# Side-chain swaps in a minibinder against a DUF222 protein

The target is a DUF222 domain-containing protein from Micromonosporaceae, possibly a single domain of it: MDDSLLRRLRAEQARALLYDTEPHHAVMLACDLLVAGVNGDAVAALAAESARTLPTHDANRRLAAVTAELGLAEPDLATAVELIAADTCERILNRSIPAEVGTHRLYVVGHEGSPLHDLLPAVAALAERLEDDLGGRADNDLQTRLDALARTILNRLMPA

The starting binder has 92 residues: GIVLSEEEFKELRNKVFKLFRRFIEALSKRGMGFFEAQKSENPKIKRLYFLFFYLVNKLSELNEHAEIYEVTEEDLKMVDEIERLLKELEAE

Modelled complex:
Amino acid sequence: MDDSLLRRLRAEQARALLYDTEPHHAVMLACDLLVAGVNGDAVAALAAESARTLPTHDANRRLAAVTAELGLAEPDLATAVELIAADTCERILNRSIPAEVGTHRLYVVGHEGSPLHDLLPAVAALAERLEDDLGGRADNDLQTRLDALARTILNRLMPA
Amino acid sequence: GIVLSEEEFKELRNKVFKLFRRFIEALSKRGMGFFEAQKSENPKIKRLYFLFFYLVNKLSELNEHAEIYEVTEEDLKMVDEIERLLKELEAE
Repeated sequence: MDDSLLRRLRAEQARALLYDTEPHHAVMLACDLLVAGVNGDAVAALAAESARTLPTHDANRRLAAVTAELGLAEPDLATAVELIAADTCERILNRSIPAEVGTHRLYVVGHEGSPLHDLLPAVAALAERLEDDLGGRADNDLQTRLDALARTILNRLMPA
Repeated sequence: GIVLSEEEFKELRNKVFKLFRRFIEALSKRGMGFFEAQKSENPKIKRLYFLFFYLVNKLSELNEHAEIYEVTEEDLKMVDEIERLLKELEAE
């Protein structure tokens, strides 16, 4: 399993522990695991579910079975916050999440007393400006500031 | 469901995000993180947790993947419920 897929799995594990995963995300993750050659009864069972009708608590239960089958220990709160923050920053930098959404997500997890605490005023200020700029055509300055903040966070969470 | 224009969707999303930060601040005054709210003995806090969890994830999915911004009347009623519960919580 490559590092990117493992990080996605760990981030979904963290989300499920803290505030339930989306069933669609869990099913698609299981499908991606199968495509990558990561097999097992729990992975196959989750991949076979209907993302449309699978209840959230069943998705959480199946995801827990997947991580147990793969030998992944449950993270504590601090680790879970870091996993979600790092995933969010990576998605901000590769443009796979809207700036407003990513910034908001960082604000939420940062309040859990993570190493992001001193950055929360900057995150909140960016969130307000990004959200108020509905017709904002390329305030490249705000995106540049967000990218710099995301890189700062990643350097704290994933030092070389 | 109800199909929103891109501008209407962004207004709804940003309204929910601002309400969510108000919730986070209310929790912070009580020494509580968002993820602890799921297990709160206060039914308003617990209900707000689930409403925000559902709406923020739905709005994030629409942002990332949708070509059509479709929400339900129940989604809009949930925003109204959030506003009422949050005012009550902030007054406590």

The site is largely helical. The binder's first helix lies against target V101, H104, Y107 and V108, and reaches the acidic E100, E128, E131 and D132. Its second helix meets target L18 and E112, and its third meets target Y19 and R91.

All structures and binding effects here are computed and would need experimental confirmation. Each variant is made from, and compared with, the parent, meaning the best design so far.

## R21->H

Following R21->H, the complex shows greatly impaired predicted binding. In the parent, R21 on the first helix rests against target Y107 and forms salt bridges with E128 and E131. Histidine is shorter and mostly neutral, so it probably cannot keep those bridges. The variant has no reliable modelled position on the target, and the parent stays.

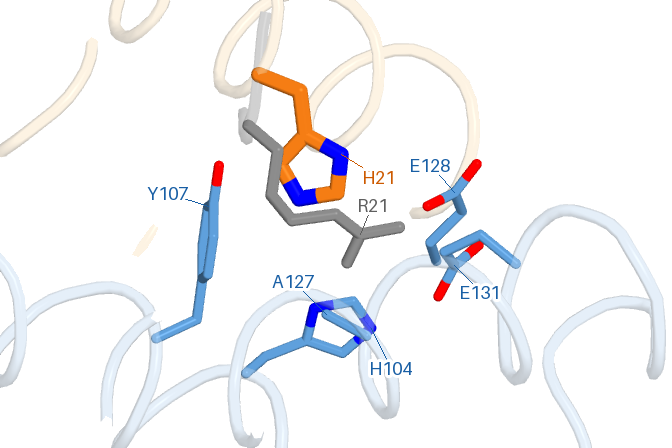
R21->H near target Y107, E128 and E131, with the old side chain gray, the new one orange and target residues blue. Here and below, any dashes link polar atoms that lie close in one sampled model; the discussion ignores those that don't recur across predictions.

## F17->Y/R21->H

F17->Y/R21->H is predicted to impair binding severely. Binder F17 normally nestles against target V101, H104 and E131, where tyrosine's added hydroxyl may be hard to accommodate. The new contacts are uncertain, however, and R21->H is very costly alone, so this variant says little about the tyrosine.

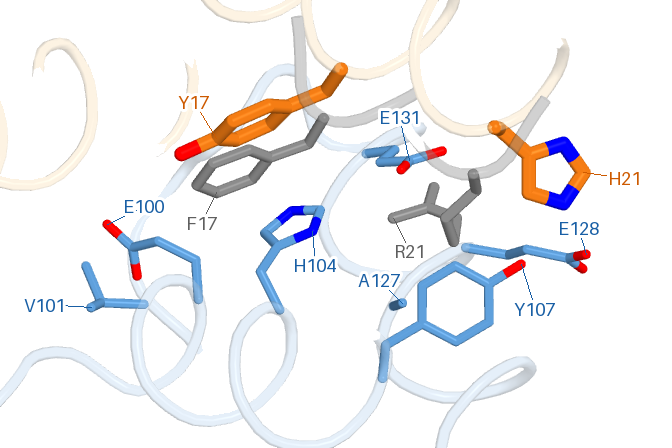
F17->Y/R21->H near target V101, H104, Y107, E128 and E131.

## R21->M/F34->H

With R21->M/F34->H, binding is expected to fall far below the parent's. Methionine retains much of arginine's length but has no charge for target E128 and E131. Binder F34 hydrogen-bonds to target E112 through the backbone, which histidine could in principle also do. Lost charge is a plausible cause, but no dependable structure emerges and the swaps are not separated.

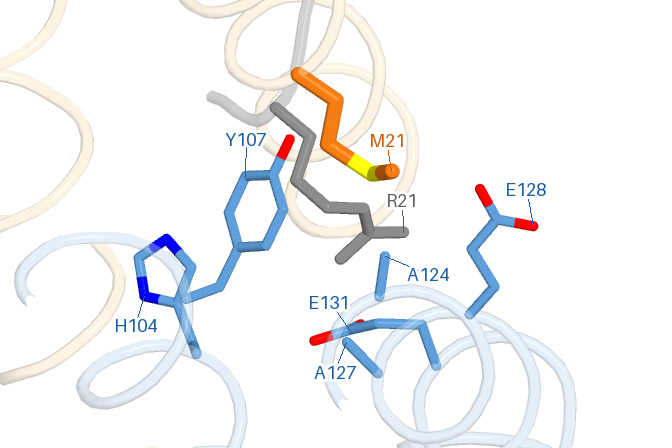
R21->M near target Y107, E128 and E131.

## F17->M/E61->W

Per the model, predicted binding after F17->M/E61->W moves sharply downward. Methionine puts a flexible chain in place of the flat ring lying against target V101 and H104. Binder E61 has no lasting target contact, though a bulky tryptophan could disturb its surroundings. The variant's placement is unresolved, and either swap may contribute.

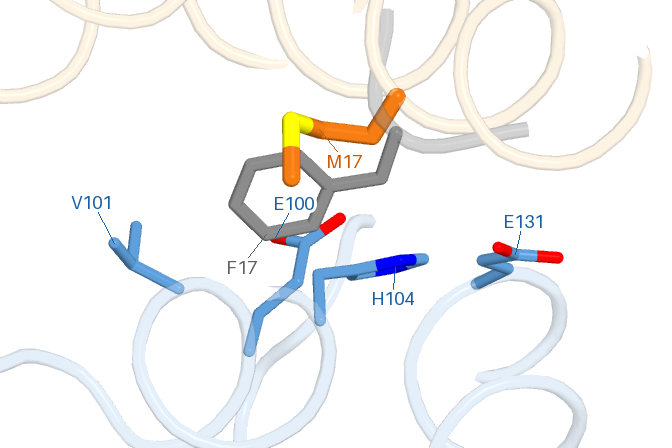
F17->M near target V101, H104 and E131.

## F17->V/S60->K

F17->V/S60->K in the binder is expected to lower affinity greatly. Valine is probably too short to fill the ring's space. Binder S60 only grazes target V101 and R105, and lysine would bring positive charge toward that arginine. Both explanations are inferences from the parent, since the variant cannot be placed reliably.

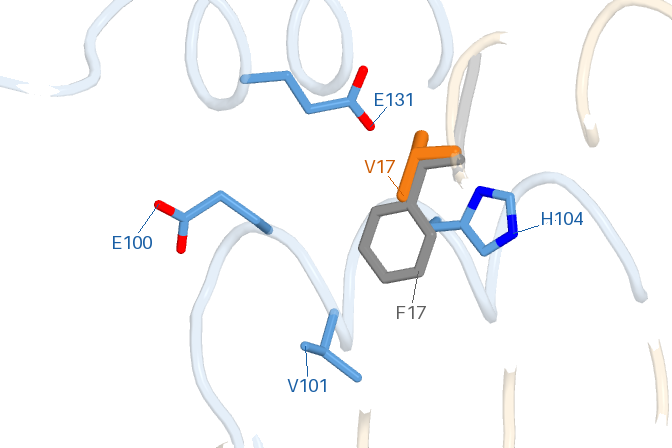
F17->V, laid onto the parent's pose, near target V101, H104 and E131.

## I24->N

Against the target, the I24->N form is predicted to perform worse than the parent. Binder I24 leans on the rings of target Y107 and H111. Asparagine's contacts are uncertain, but a small polar amide probably covers those rings less well than a branched hydrocarbon. The starting design remains the parent.

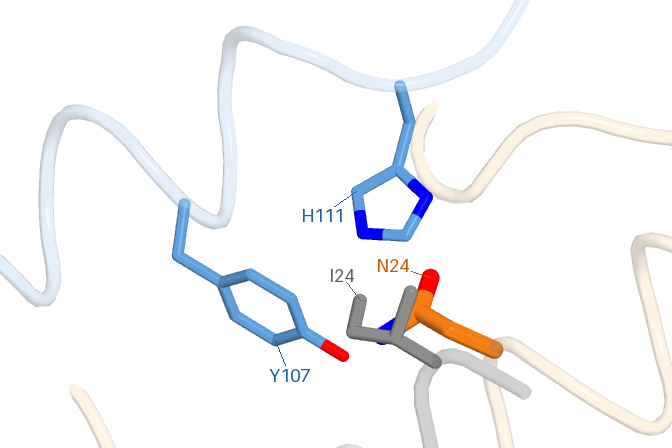
I24->N beside target Y107 and H111.

## K18->E/F34->M

Following K18->E/F34->M, modelled binding is badly impaired. Binder K18 forms salt bridges with target E128, E131 and D132, so glutamate would turn attraction into repulsion. That is a likely explanation, although the variant yields no trustworthy structure and losing the binder's F34 ring may also matter.

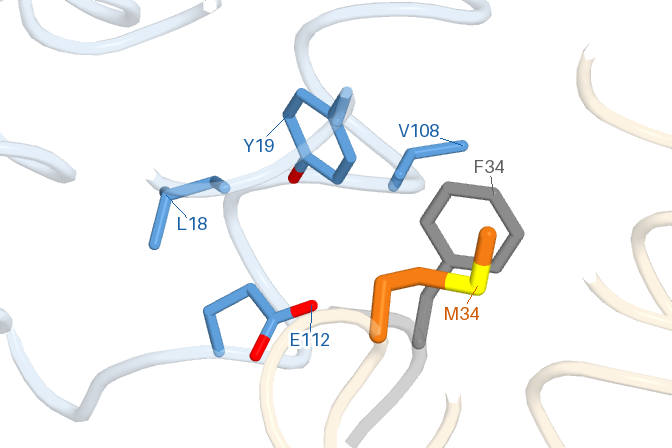
F34->M near target L18, Y19, V108 and E112.

## F53->K

F53->K is predicted to improve binding. On the binder's third helix, F53 lies against target Y19. Lysine keeps that contact, and also touches target D20 and forms a salt bridge with it. Its hydrocarbon stem appears to do the ring's job while its charged tip pairs with the neighboring acid. This variant becomes the parent.

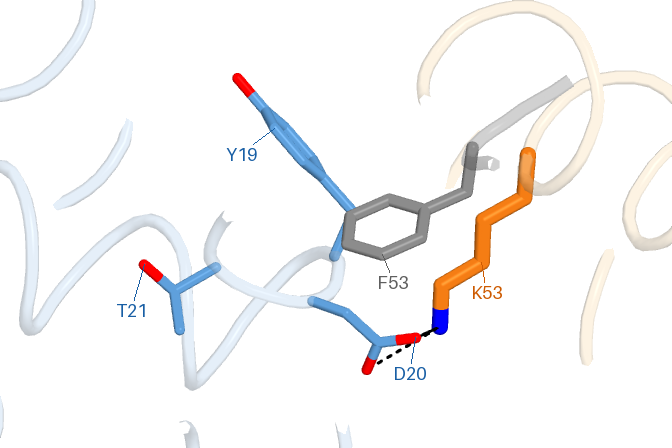
F53->K beside target Y19, D20 and T21.

## E25->P/S60->E

With E25->P/S60->E, binding is expected to increase relative to the parent. Where binder S60 made only glancing contact, E60 forms salt bridges with target R15 and R105 and rests on V101. Binder position 25 merely brushes target Y107 before and after.

Elsewhere, binder F20, R21 and F34 gain contact with target Y107, A127 and V108 respectively, while binder K53 loses its close packing with target D20. The new bridges offer the simplest explanation, but proline may also adjust the first helix. Both swaps are carried forward.

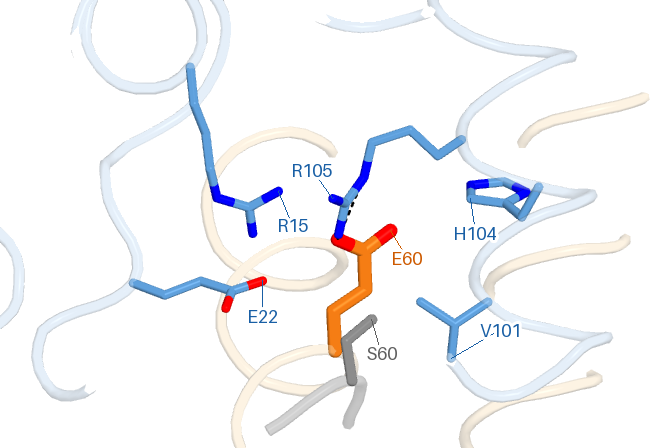
S60->E near target R15, V101 and R105.

## F17->V

Per the model, computed binding after F17->V drops far below the parent's. Binder F17 here lies against target H104 and E131, and with valine the complex has no well-defined arrangement. Because the swap is now made alone, the loss belongs to this position, which seems to need a large, flat side chain.

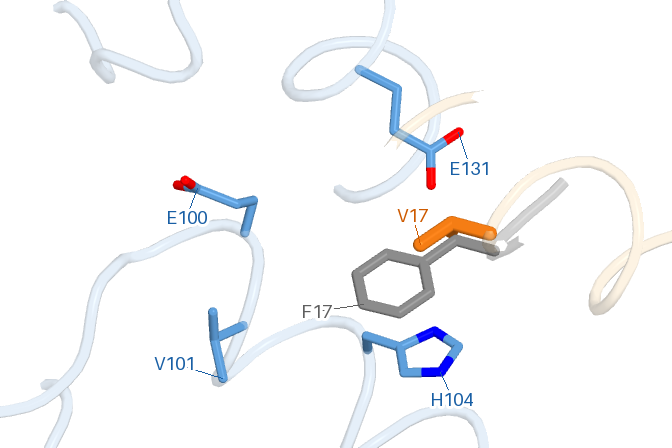
F17->V near target E100, V101, H104 and E131.

## K10->G/E64->K

K10->G/E64->K is expected to lower affinity. Binder E64 sits near the like-charged target E22 but forms a salt bridge with target R91; lysine engages neither steadily. Glycine gives up binder K10's faint contact with target L134 and G136 and may loosen the helix. Binder K53 also loses a hydrogen bond to the backbone of target Y19. Either swap could be responsible.

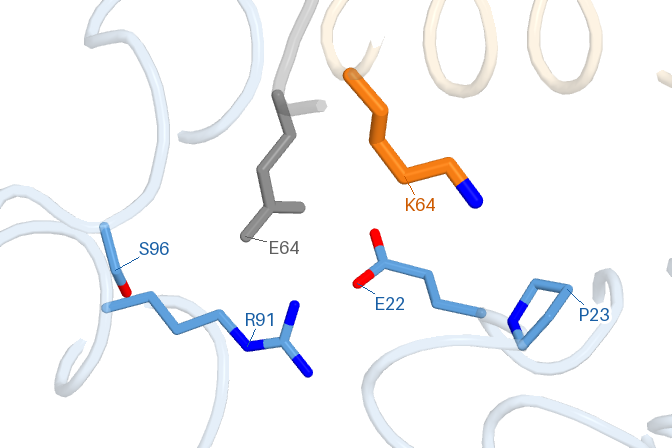
E64->K near target E22 and R91.

## K18->L/F35->I

The K18->L/F35->I form is predicted to perform far worse than the parent. Leucine loses the bridges to target E128, E131 and D132, and binder R21 loses its own to E128. Isoleucine keeps binder F35's contacts with target L18 and E112 but trades L77 for Y19, while binder F34 shifts from target V108 to Y19. The lost charge pairing looks the larger change, though neither swap is tested alone.

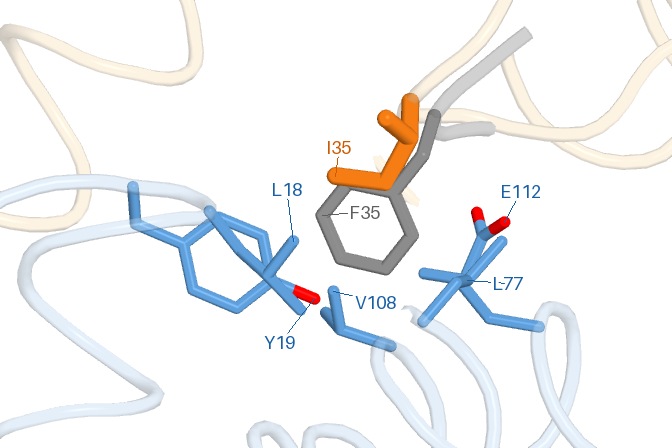
F35->I near target L18, Y19, L77 and E112.

## S28->V

Following S28->V, the complex shows essentially unchanged predicted binding. Binder S28 has no persistent partner, and valine only skims target H111, apparently too lightly to matter. The swap is not kept.

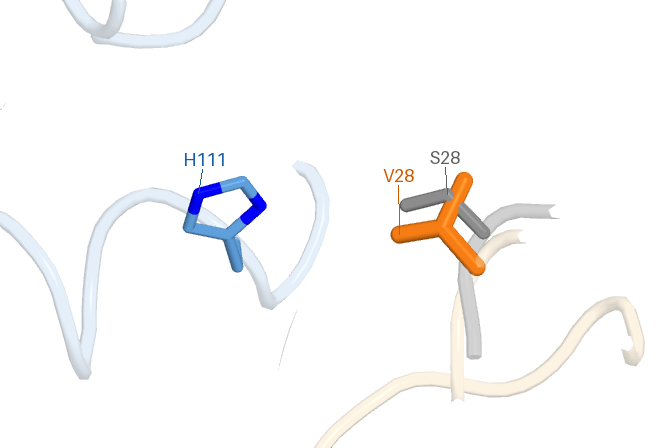
S28->V beside target H111.

## F20->H

F20->H is expected to improve binding. Binder F20 lies against target H104, Y107 and V108. Histidine still packs against H104 and V108, and adds a hydrogen bond to H104. Nearby, binder R21 gains packing and a hydrogen bond with target H104, and binder I24 reaches target V108, while binder F17 loses contact with target E131. A ring that can both pack and hydrogen-bond seems to suit this partly polar patch. This variant becomes the parent.

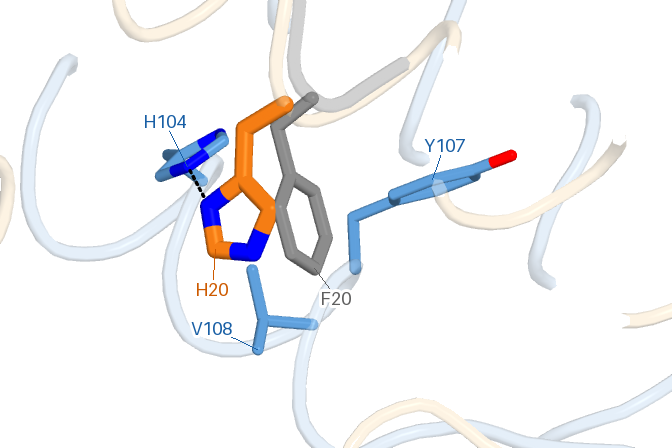
F20->H beside target H104, Y107 and V108.

## K18->S/N57->D

With K18->S/N57->D, binding is expected to decrease. Serine does not reach the target's acidic cluster, and binder R21 again loses its bridge to target E128. Binder N57 lightly touches target R15, Y19 and D20, whereas aspartate sets a like charge beside D20. Binder F35 also parts from target L77. Lost attraction and added repulsion may both contribute.

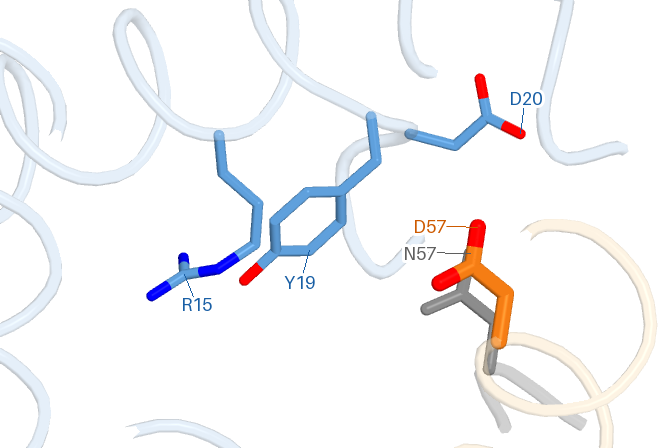
N57->D near target R15, Y19 and D20.

## Q38->V

Per the model, predicted binding after Q38->V moves neither up nor down appreciably. Neither side chain holds a target contact. Binder F35 and E64 gain packing with target V108 and P98 respectively, while binder E36 approaches the like-charged target E112. These shifts may be minor or may cancel, and the parent stays.

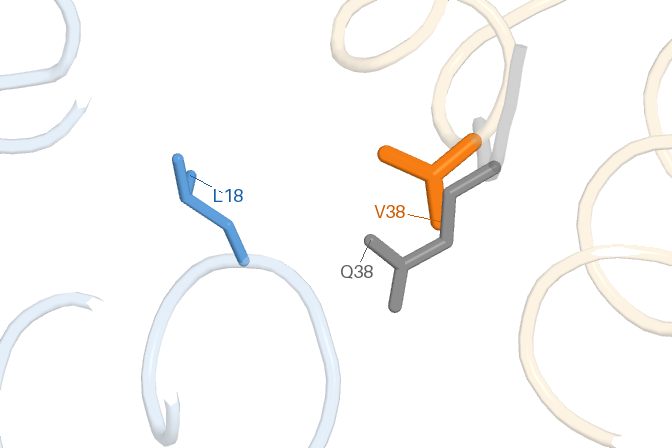
Q38->V near target L18.

## The resulting design

The best design carries F20->H/E25->P/F53->K/S60->E and is predicted to bind far better than the start: GIVLSEEEFKELRNKVFKLHRRFIPALSKRGMGFFEAQKSENPKIKRLYFLFKYLVNKLEELNEHAEIYEVTEEDLKMVDEIERLLKELEAE

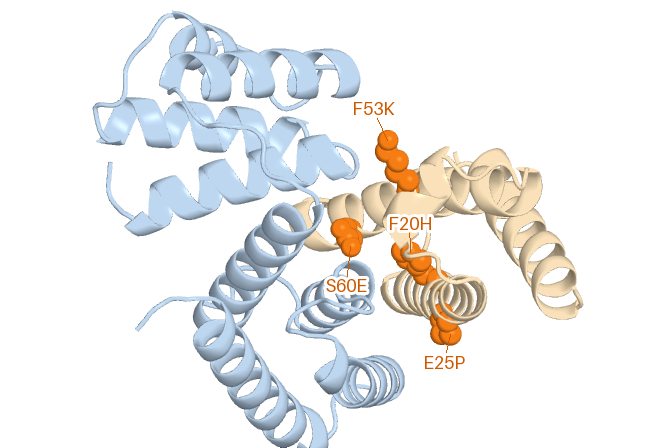
The whole complex, with the target pale blue, the binder pale orange and side chains that differ from the start as orange spheres.

## What this target wants from a binder

The predictions favor a first helix with long, positive side chains at binder positions 18 and 21, facing the cluster of target E128, E131 and D132. Around target H104, Y107 and V108, they favor phenylalanine at binder position 17, a hydrogen-bonding histidine at 20 and a hydrophobic residue such as isoleucine at 24. Binder F34 and F35 supply nonpolar packing from the second helix, although no variant isolates their value.

On the third helix, the favored charge follows the local partner: lysine at binder position 53 for target Y19 and D20, and glutamate at 60 for target R105. Glutamate is also retained at binder position 64, but the evidence for 60 and 64, as for 18, comes from paired swaps.

The predictions argue against removing or reversing paired charges, placing like charges together, shrinking binder F17 or making binder I24 polar. Adding valine at the periphery, at binder position 28 or 38, brings no expected gain.